The target is a thioredoxin protein from Alphaproteobacteria.

Target sequence: MLKKLDQIEEARKLGDPVALERELAANPDNHEARLKLAKILNVEGRRDEAAEHLLQIMRKDRAFDDDGARRQLLQFFEVWGFKDPATVAARRKLSAMLFS

Starting minibinder sequence: DIEELFEFMEEKFEELKEKGFTEEAFEELKDDMLDYVLRNNDFTEEAIELLRNFGNFIKSQFESQ

Co-folded model of the target and the binder:
């Protein structure tokens, strides 16, 4: 069982979300910052926003960080569950991105 | 691994021949292809293109019925 404090501590190691948003405003293609922001948003319960950031990385550079966006999105889905609305929506968007 | 990908596609084609080429079966195939890409380290543009072509081929089969 994951503890809430452990998740918060891991998110804080990723940086300050305000600073990350500032970096992305200056450089929208900063995939490292976007990946970090997605992880923080997930801990904050903002699942659709977290998924959208990962999908954005995949649209621009699918291979970034050794498929890092794909691997992170899979981890989100495993925790959220396949019936969670955020999982369903993100999977639909990803399938359309890959196979249409 | 390209060999695994072809084995996956062959297995799905044989399943579809048994179940029939229906819209429901095609939707299930799309989910299976996404799961294949997400679970396996064969997340390459070549693998995705092969899966896309396979999906289009199957789609043509159910639409011709």
């Amino acid at each position: 069982m994951l503890k809430k404090l452990d998740q918060i501590e891991e998110a804080r190691k990723l940086g300050d979300p305000v600073a990350l948003e500032r970096e992305l405003a200056a450089n929208p293609d900063n995939h490292e910052a976007r990946l970090k922001l997605a992880k923080i948003l997930n801990v904050e319960g903002r699942r659709d926003e977290a998924a959208e950031h990962l999908l954005q990385i995949m649209r621009k550079d699918r291979a970034f960080d050794d498929d890092g966006a794909r691997r992170q999105l899979l981890q989100f889905f495993e925790v959220w569950g396949f019936k969670d609305p955020a999982t369903v929506a993100a999977r639909r968007k990803l399938s359309a991105m890959l196979f249409s | 691994d390209i060999e695994e990908l072809f084995e996956f596609m062959e297995e799905k084609f044989e399943e579809l021949k048994e179940k029939g080429f229906t819209e429901e079966a095609f939707e299930e195939l799309k989910d299976d292809m996404l799961d294949y890409v997400l679970r396996n380290n064969d997340f390459t543009e070549e693998a995705i293109e092969l899966l896309r072509n396979f999906g289009n081929f199957i789609k043509s089969q159910f639409e011709s019925q």

All structures and effects on binding described here are computed predictions, not laboratory measurements.

Would swapping the starting design for its N56H mutant improve our hit against the target?

Result: Yes, a predicted improvement. In the binder's helix 3, N56 has no steady partner, whereas H56 grazes target F99 and S100, perhaps because its ring reaches further. This mutant becomes the template, the design on which further edits are made.

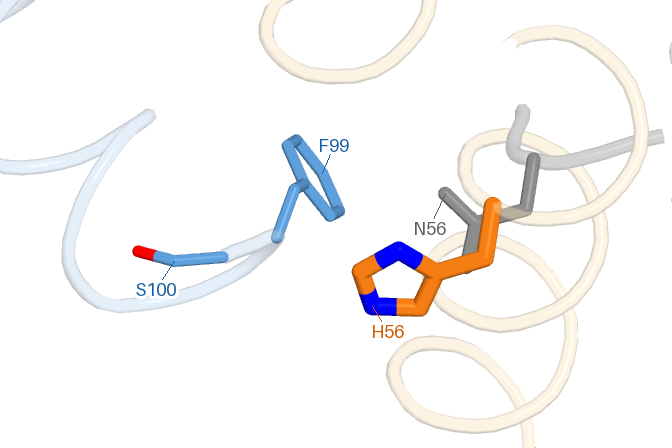
N56H beside target F99 and S100, with the old side chain gray, the new one orange and target residues blue. Each close-up shows one of several predicted models, with close polar atoms joined by dashes; only those that persist from model to model count as bonds in the text.

What outcome do you predict for complex formation with D35L and N41W?

Result: Complex formation is predicted to be strongly disfavoured. In the template, D35 of helix 2 forms a salt bridge with target R91, and loop residue N41 brushes target R70. The mutant cannot be placed reliably. Lost charge or added bulk could be responsible, and neither edit is kept.

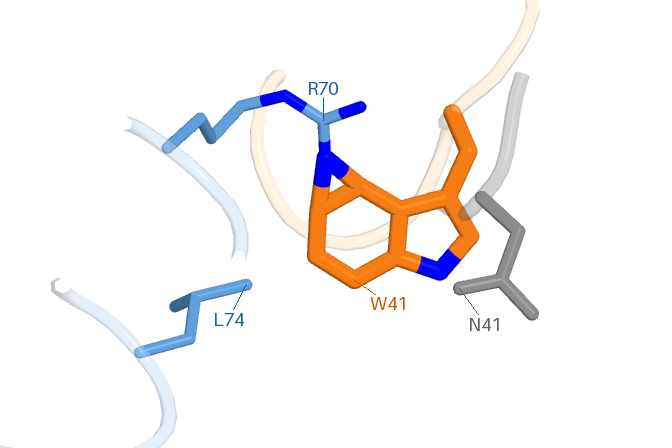
N41W with target R70 and L74.

How would binding shift if the binder took on F43V?

Result: It is predicted to strengthen greatly. Loop residue F43 rests against target M58, R62, D67 and R70. V43 instead makes a backbone hydrogen bond to R62, and binder V37 gains contact with target L98. A smaller side chain may let the binder seat better. F43V joins the template.

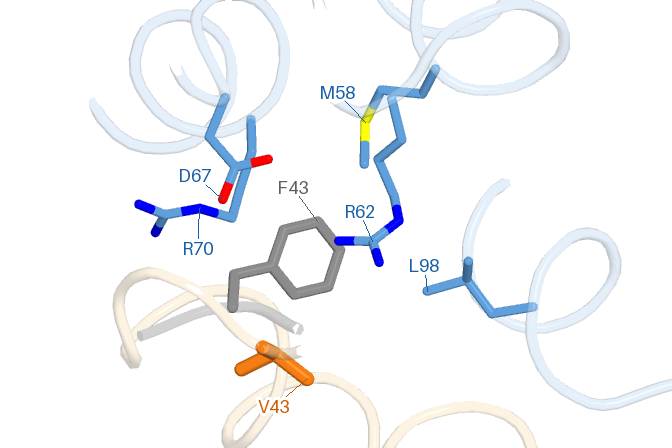
F43V among target M58, R62, D67, R70 and L98.

Following D42A and L51H, how does the binder compare with the template?

Result: It is predicted to bind far worse, with no dependable placement, so the template stands. Binder loop residue D42 lies near the similarly charged target D66 and D67, while L51 of helix 3 leans on target F99. Making that hydrophobic contact more polar is a plausible cost, though the edits are not separated.

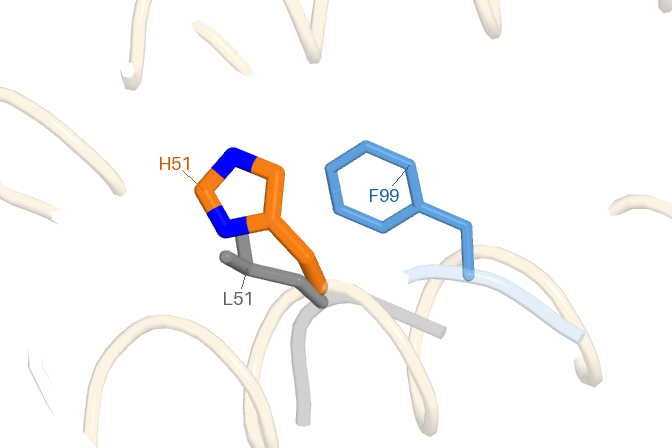
L51H beside target F99.

Would replacing the template with the D31E mutant improve our hit?

Result: No, the predicted change is lateral, and D31 stays. Either acid at this helix 2 position forms a salt bridge with target R91, so the extra length seems to add nothing.

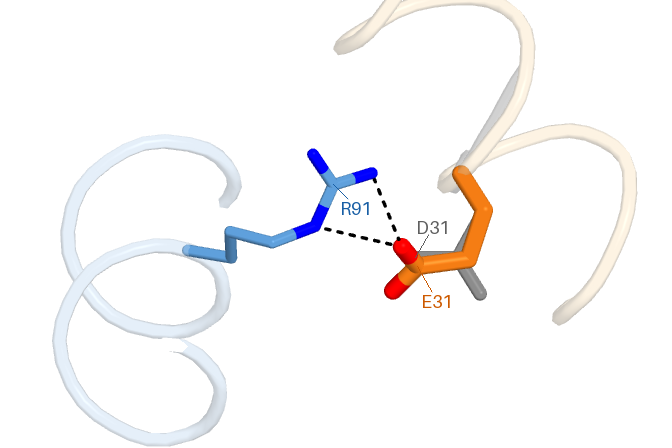
D31E beside target R91.

What is the likely effect of D42G on complex formation?

Result: It is predicted to be essentially unaffected. Glycine removes the binder loop's negative charge near target D66 and D67 and makes a backbone hydrogen bond to D67. Binder H56 loses contact with target S100, however, which may offset any benefit. The template is unchanged.

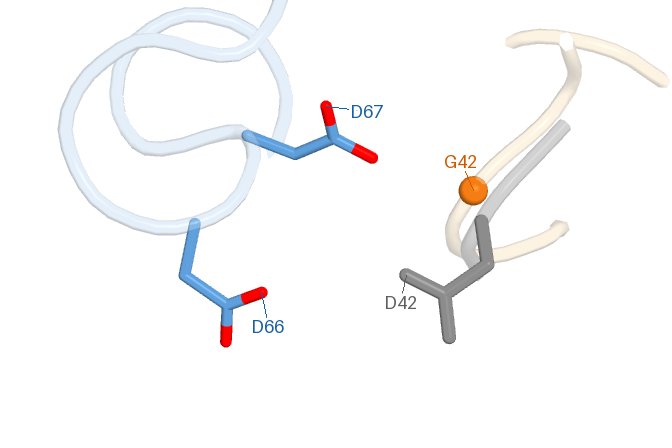
D42G with target D66 and D67.

How would binding respond if the binder took on N40T?

Result: It is not expected to shift, and N40 stays. Both small polar residues only skim target R70 from the binder's loop.

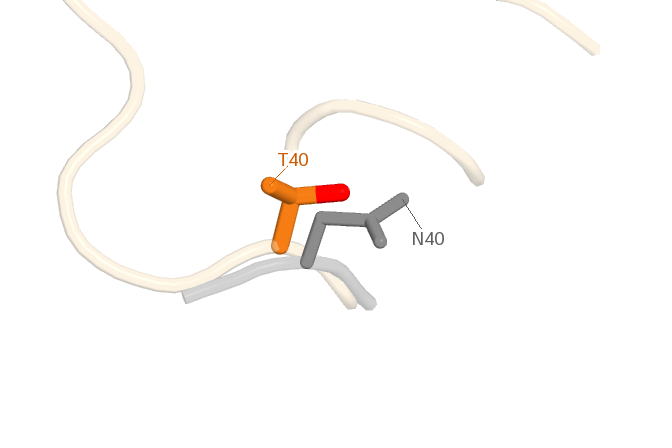
N40T, with no target residue near enough to draw.

With D35E and H56T, how does binding compare with the template's?

Result: It is predicted to be worse, and both edits are dropped. Binder E35 keeps the salt bridge to target R91, and binder R39 gains one to target E78, but T56 lacks the histidine's contact with target S100. That loss may matter, although the longer acid could also contribute.

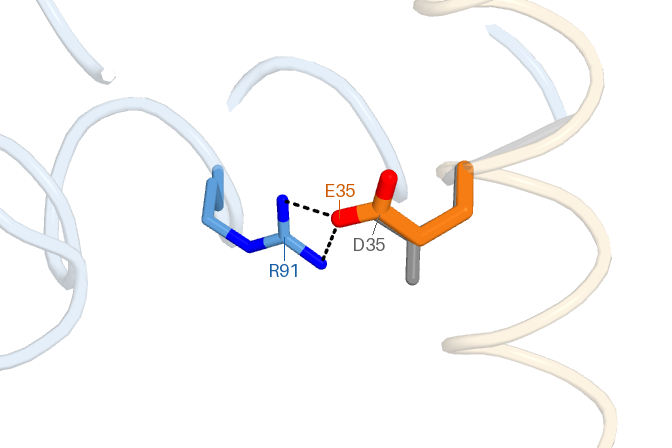
D35E beside target R91.

Would trading the template for the N40W mutant improve our hit?

Result: No, a large predicted setback, so N40 remains. Old and new loop residues alike just brush target R70, leaving the drop unexplained by contacts. The loop may accommodate a bulky ring poorly.

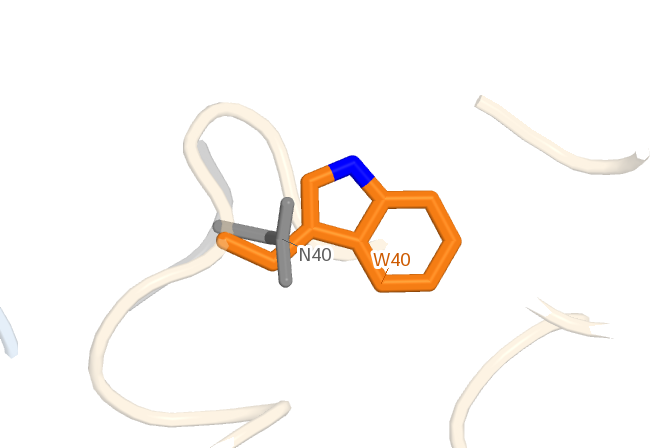
N40W, with no target residue close enough to show.

What do you predict for complex formation after D42L and R52N?

Result: It is predicted to be strongly disfavoured, with no trustworthy bound arrangement, and the template stands. In helix 3, R52 hydrogen-bonds to the backbone of target L98 and lies against target F99. Asparagine is probably too short to do both, though a greasy binder L42 near target D66 and D67 may also hurt.

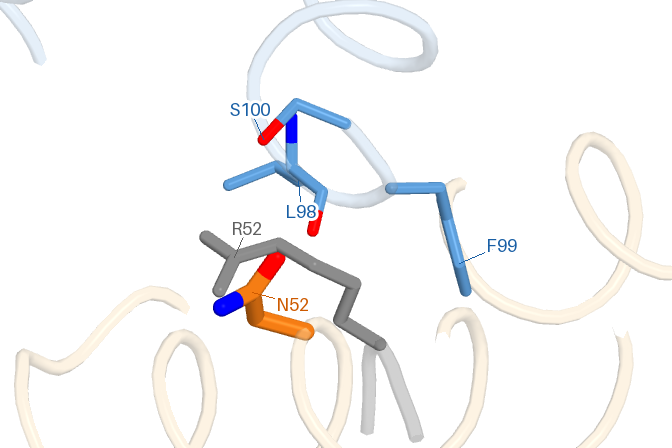
R52N with target L98, F99 and S100.

How would binding shift with M33W and L34V in the binder?

Result: It is expected to weaken sharply, and neither edit is kept. Both helix 2 positions retain their target partners: F99 for 33, and R91, L94 and S95 for 34. Yet binder V37 and L51 lose target F99, and binder V43 loses its hydrogen bond to target R62. New contacts from binder K30 to F99 and binder D31 to R91 apparently cannot compensate for the altered fit.

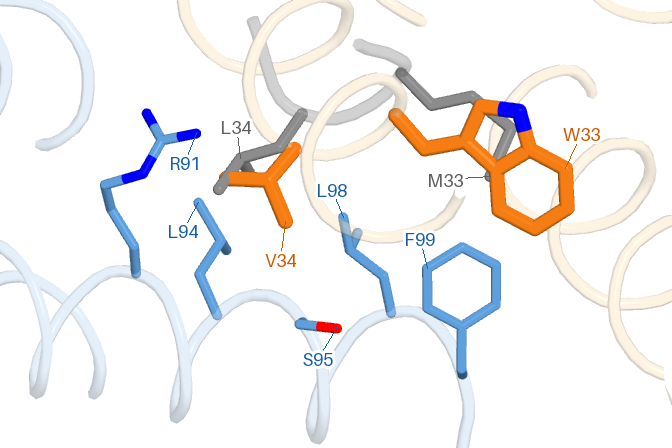
M33W and L34V with target R91, L94, S95, L98 and F99.

Following R39L and E45D, how does the binder compare with the template?

Result: It is predicted to bind better, and both edits enter the template. In helix 2, R39 only grazes target R70, whereas L39 settles against target L74. In helix 3, D45 preserves the salt bridge to target R62. The new hydrophobic contact may explain the gain, but neither edit is tested alone.

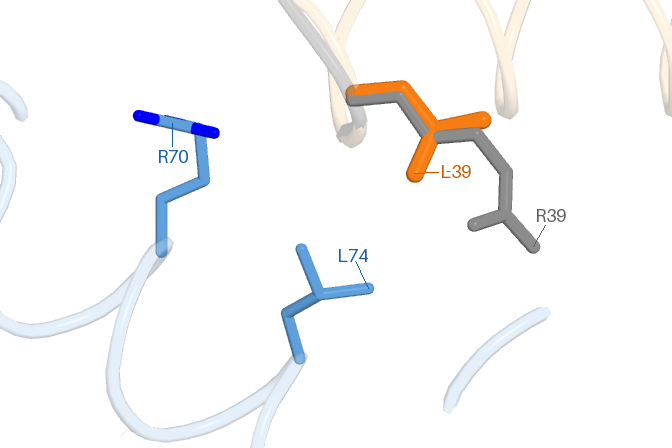
R39L with target R70 and L74.

Would a mutant carrying K30L and N41P improve on the template?

Result: No, a predicted setback, and the template stands. Position 30 of helix 2 skims target S95 and F99 either way. In the loop, proline, which cannot donate or accept a side-chain hydrogen bond, gives up N41's bond to target R70. Binder L38 replaces L39 against target L74, and binder D42 is no longer close to target D66 and D67. Either edit could be at fault.

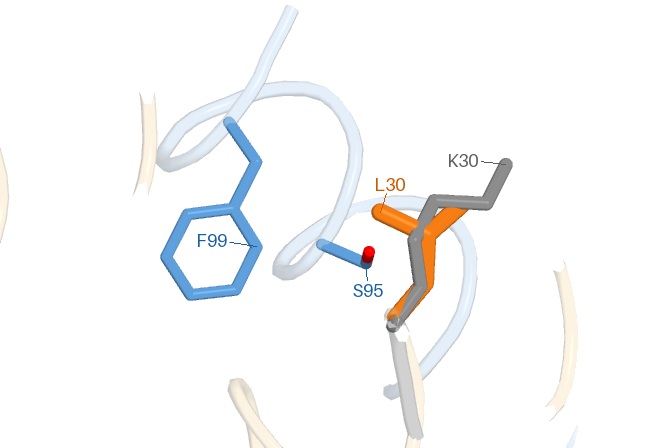
K30L with target S95 and F99.

What does D42G do to complex formation on the current template?

Result: It is predicted to leave it about the same, and D42 stays. The like-charge encounter with target D66 and D67 disappears, but binder G42 makes only glancing contact with D67.

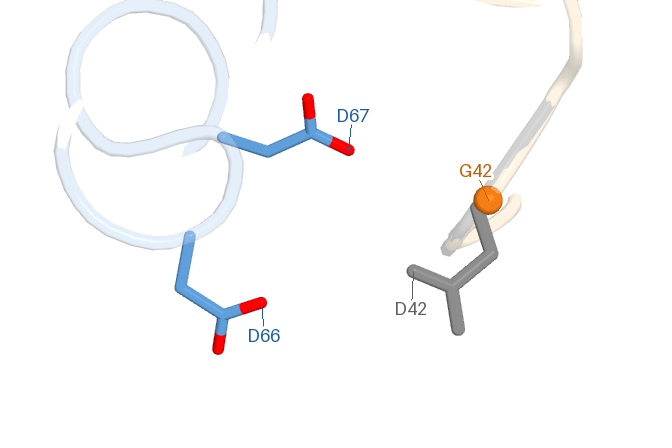
D42G near target D66 and D67.

How would binding shift if the binder took on L39F and H56L?

Result: It is predicted to weaken, so both edits are dropped. Binder F39 keeps target L74 and adds target F82, but L56 loses the histidine's hydrogen bond to the backbone of target F99. This echoes the H56T mutant and suggests that histidine matters, although neither mutant isolates it.

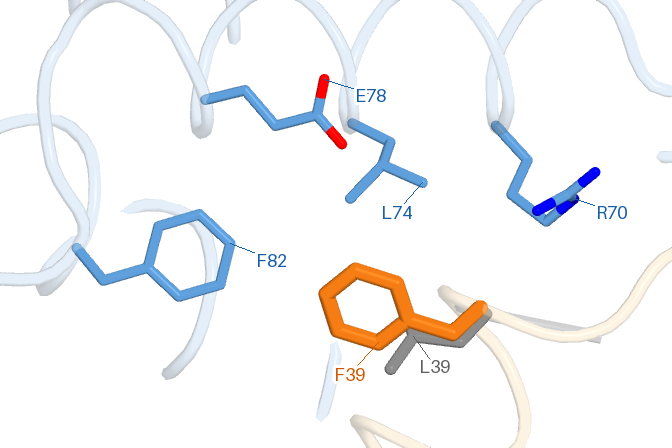
L39F with target R70, L74, E78 and F82.

Following K30L alone, how does the binder compare with the template?

Result: It is predicted to bind far worse and cannot be positioned with confidence, so K30 stays. The lysine's faint contacts with target S95 and F99 explain neither this drop nor the milder one seen alongside N41P.

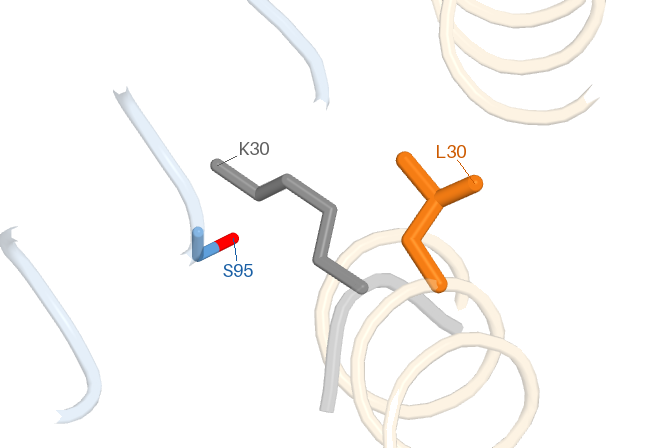
K30L laid onto the earlier design's pose, beside target S95.

Would swapping the template for a mutant with D42G and F62V improve our hit?

Result: Yes, a predicted improvement, and both edits are carried forward. Binder G42 trades the charge near target D66 and D67 for a backbone hydrogen bond to D67. Binder position 62, in helix 3, has no steady target contact before or after. Since D42G alone is neutral, F62V seems necessary, acting indirectly either by itself or with the glycine.

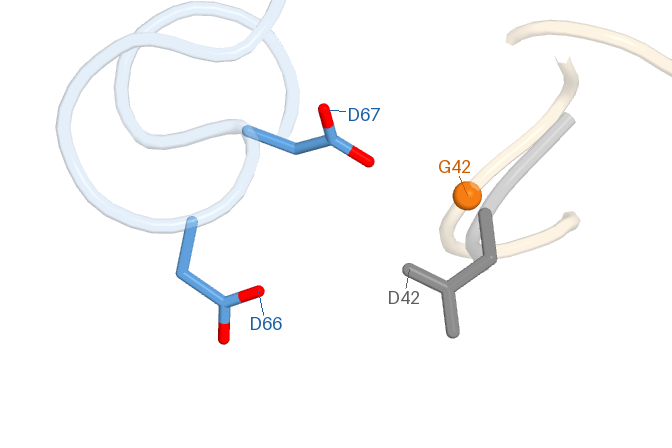
D42G beside target D66 and D67.

What outcome do you predict for complex formation with D35R?

Result: It is predicted to be strongly disfavoured, and D35 stays. The salt bridge from helix 2 to target R91 gives way to two neighbouring positive charges. Their repulsion probably outweighs a new contact between binder L38 and target L74.

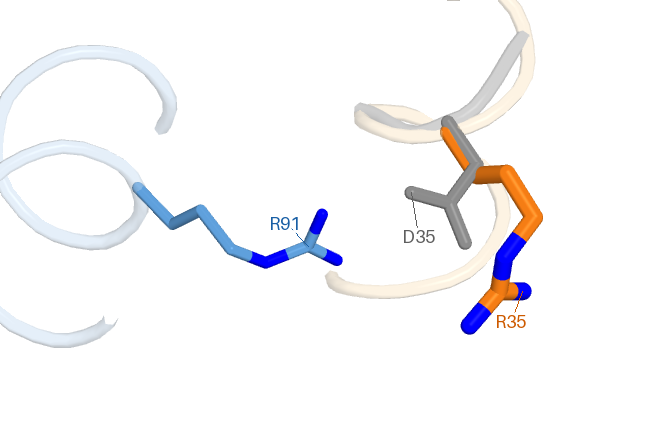
D35R beside target R91.

The best design overall carries R39L, D42G, F43V, E45D, N56H and F62V. Its modelled interface is confident, and it is predicted to bind far better than the start.

Final sequence: DIEELFEFMEEKFEELKEKGFTEEAFEELKDDMLDYVLLNNGVTDEAIELLRNFGHFIKSQVESQ

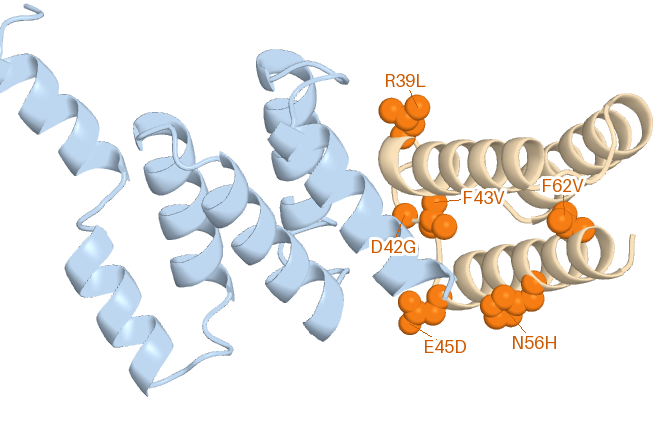
The final complex, with the target pale blue, the binder pale orange and side chains that differ from the start as orange spheres.

The predictions favor a hydrophobic binder face: M33, V37 and L51 around target F99, L34 and L38 against target L94, I48 against target L98, and L39 against target L74. Acids complement the target's arginines, with binder positions 31 and 35 facing R91 and position 45 facing R62. Binder R52 and H56 supply hydrogen bonds to the target backbone at L98 and F99. In the binder's loop, valine is strongly preferred to phenylalanine at 43, N41 bonds to target R70, and G42 is part of a gain only alongside V62.

On the binder, the predictions argue most directly against a positive charge at 35, tryptophan at 40 and leucine at 30. Paired edits suggest, less certainly, that it is also best to avoid resizing 33 and 34, making 51 polar, or removing the hydrogen-bonding side chains at 41, 52 and 56.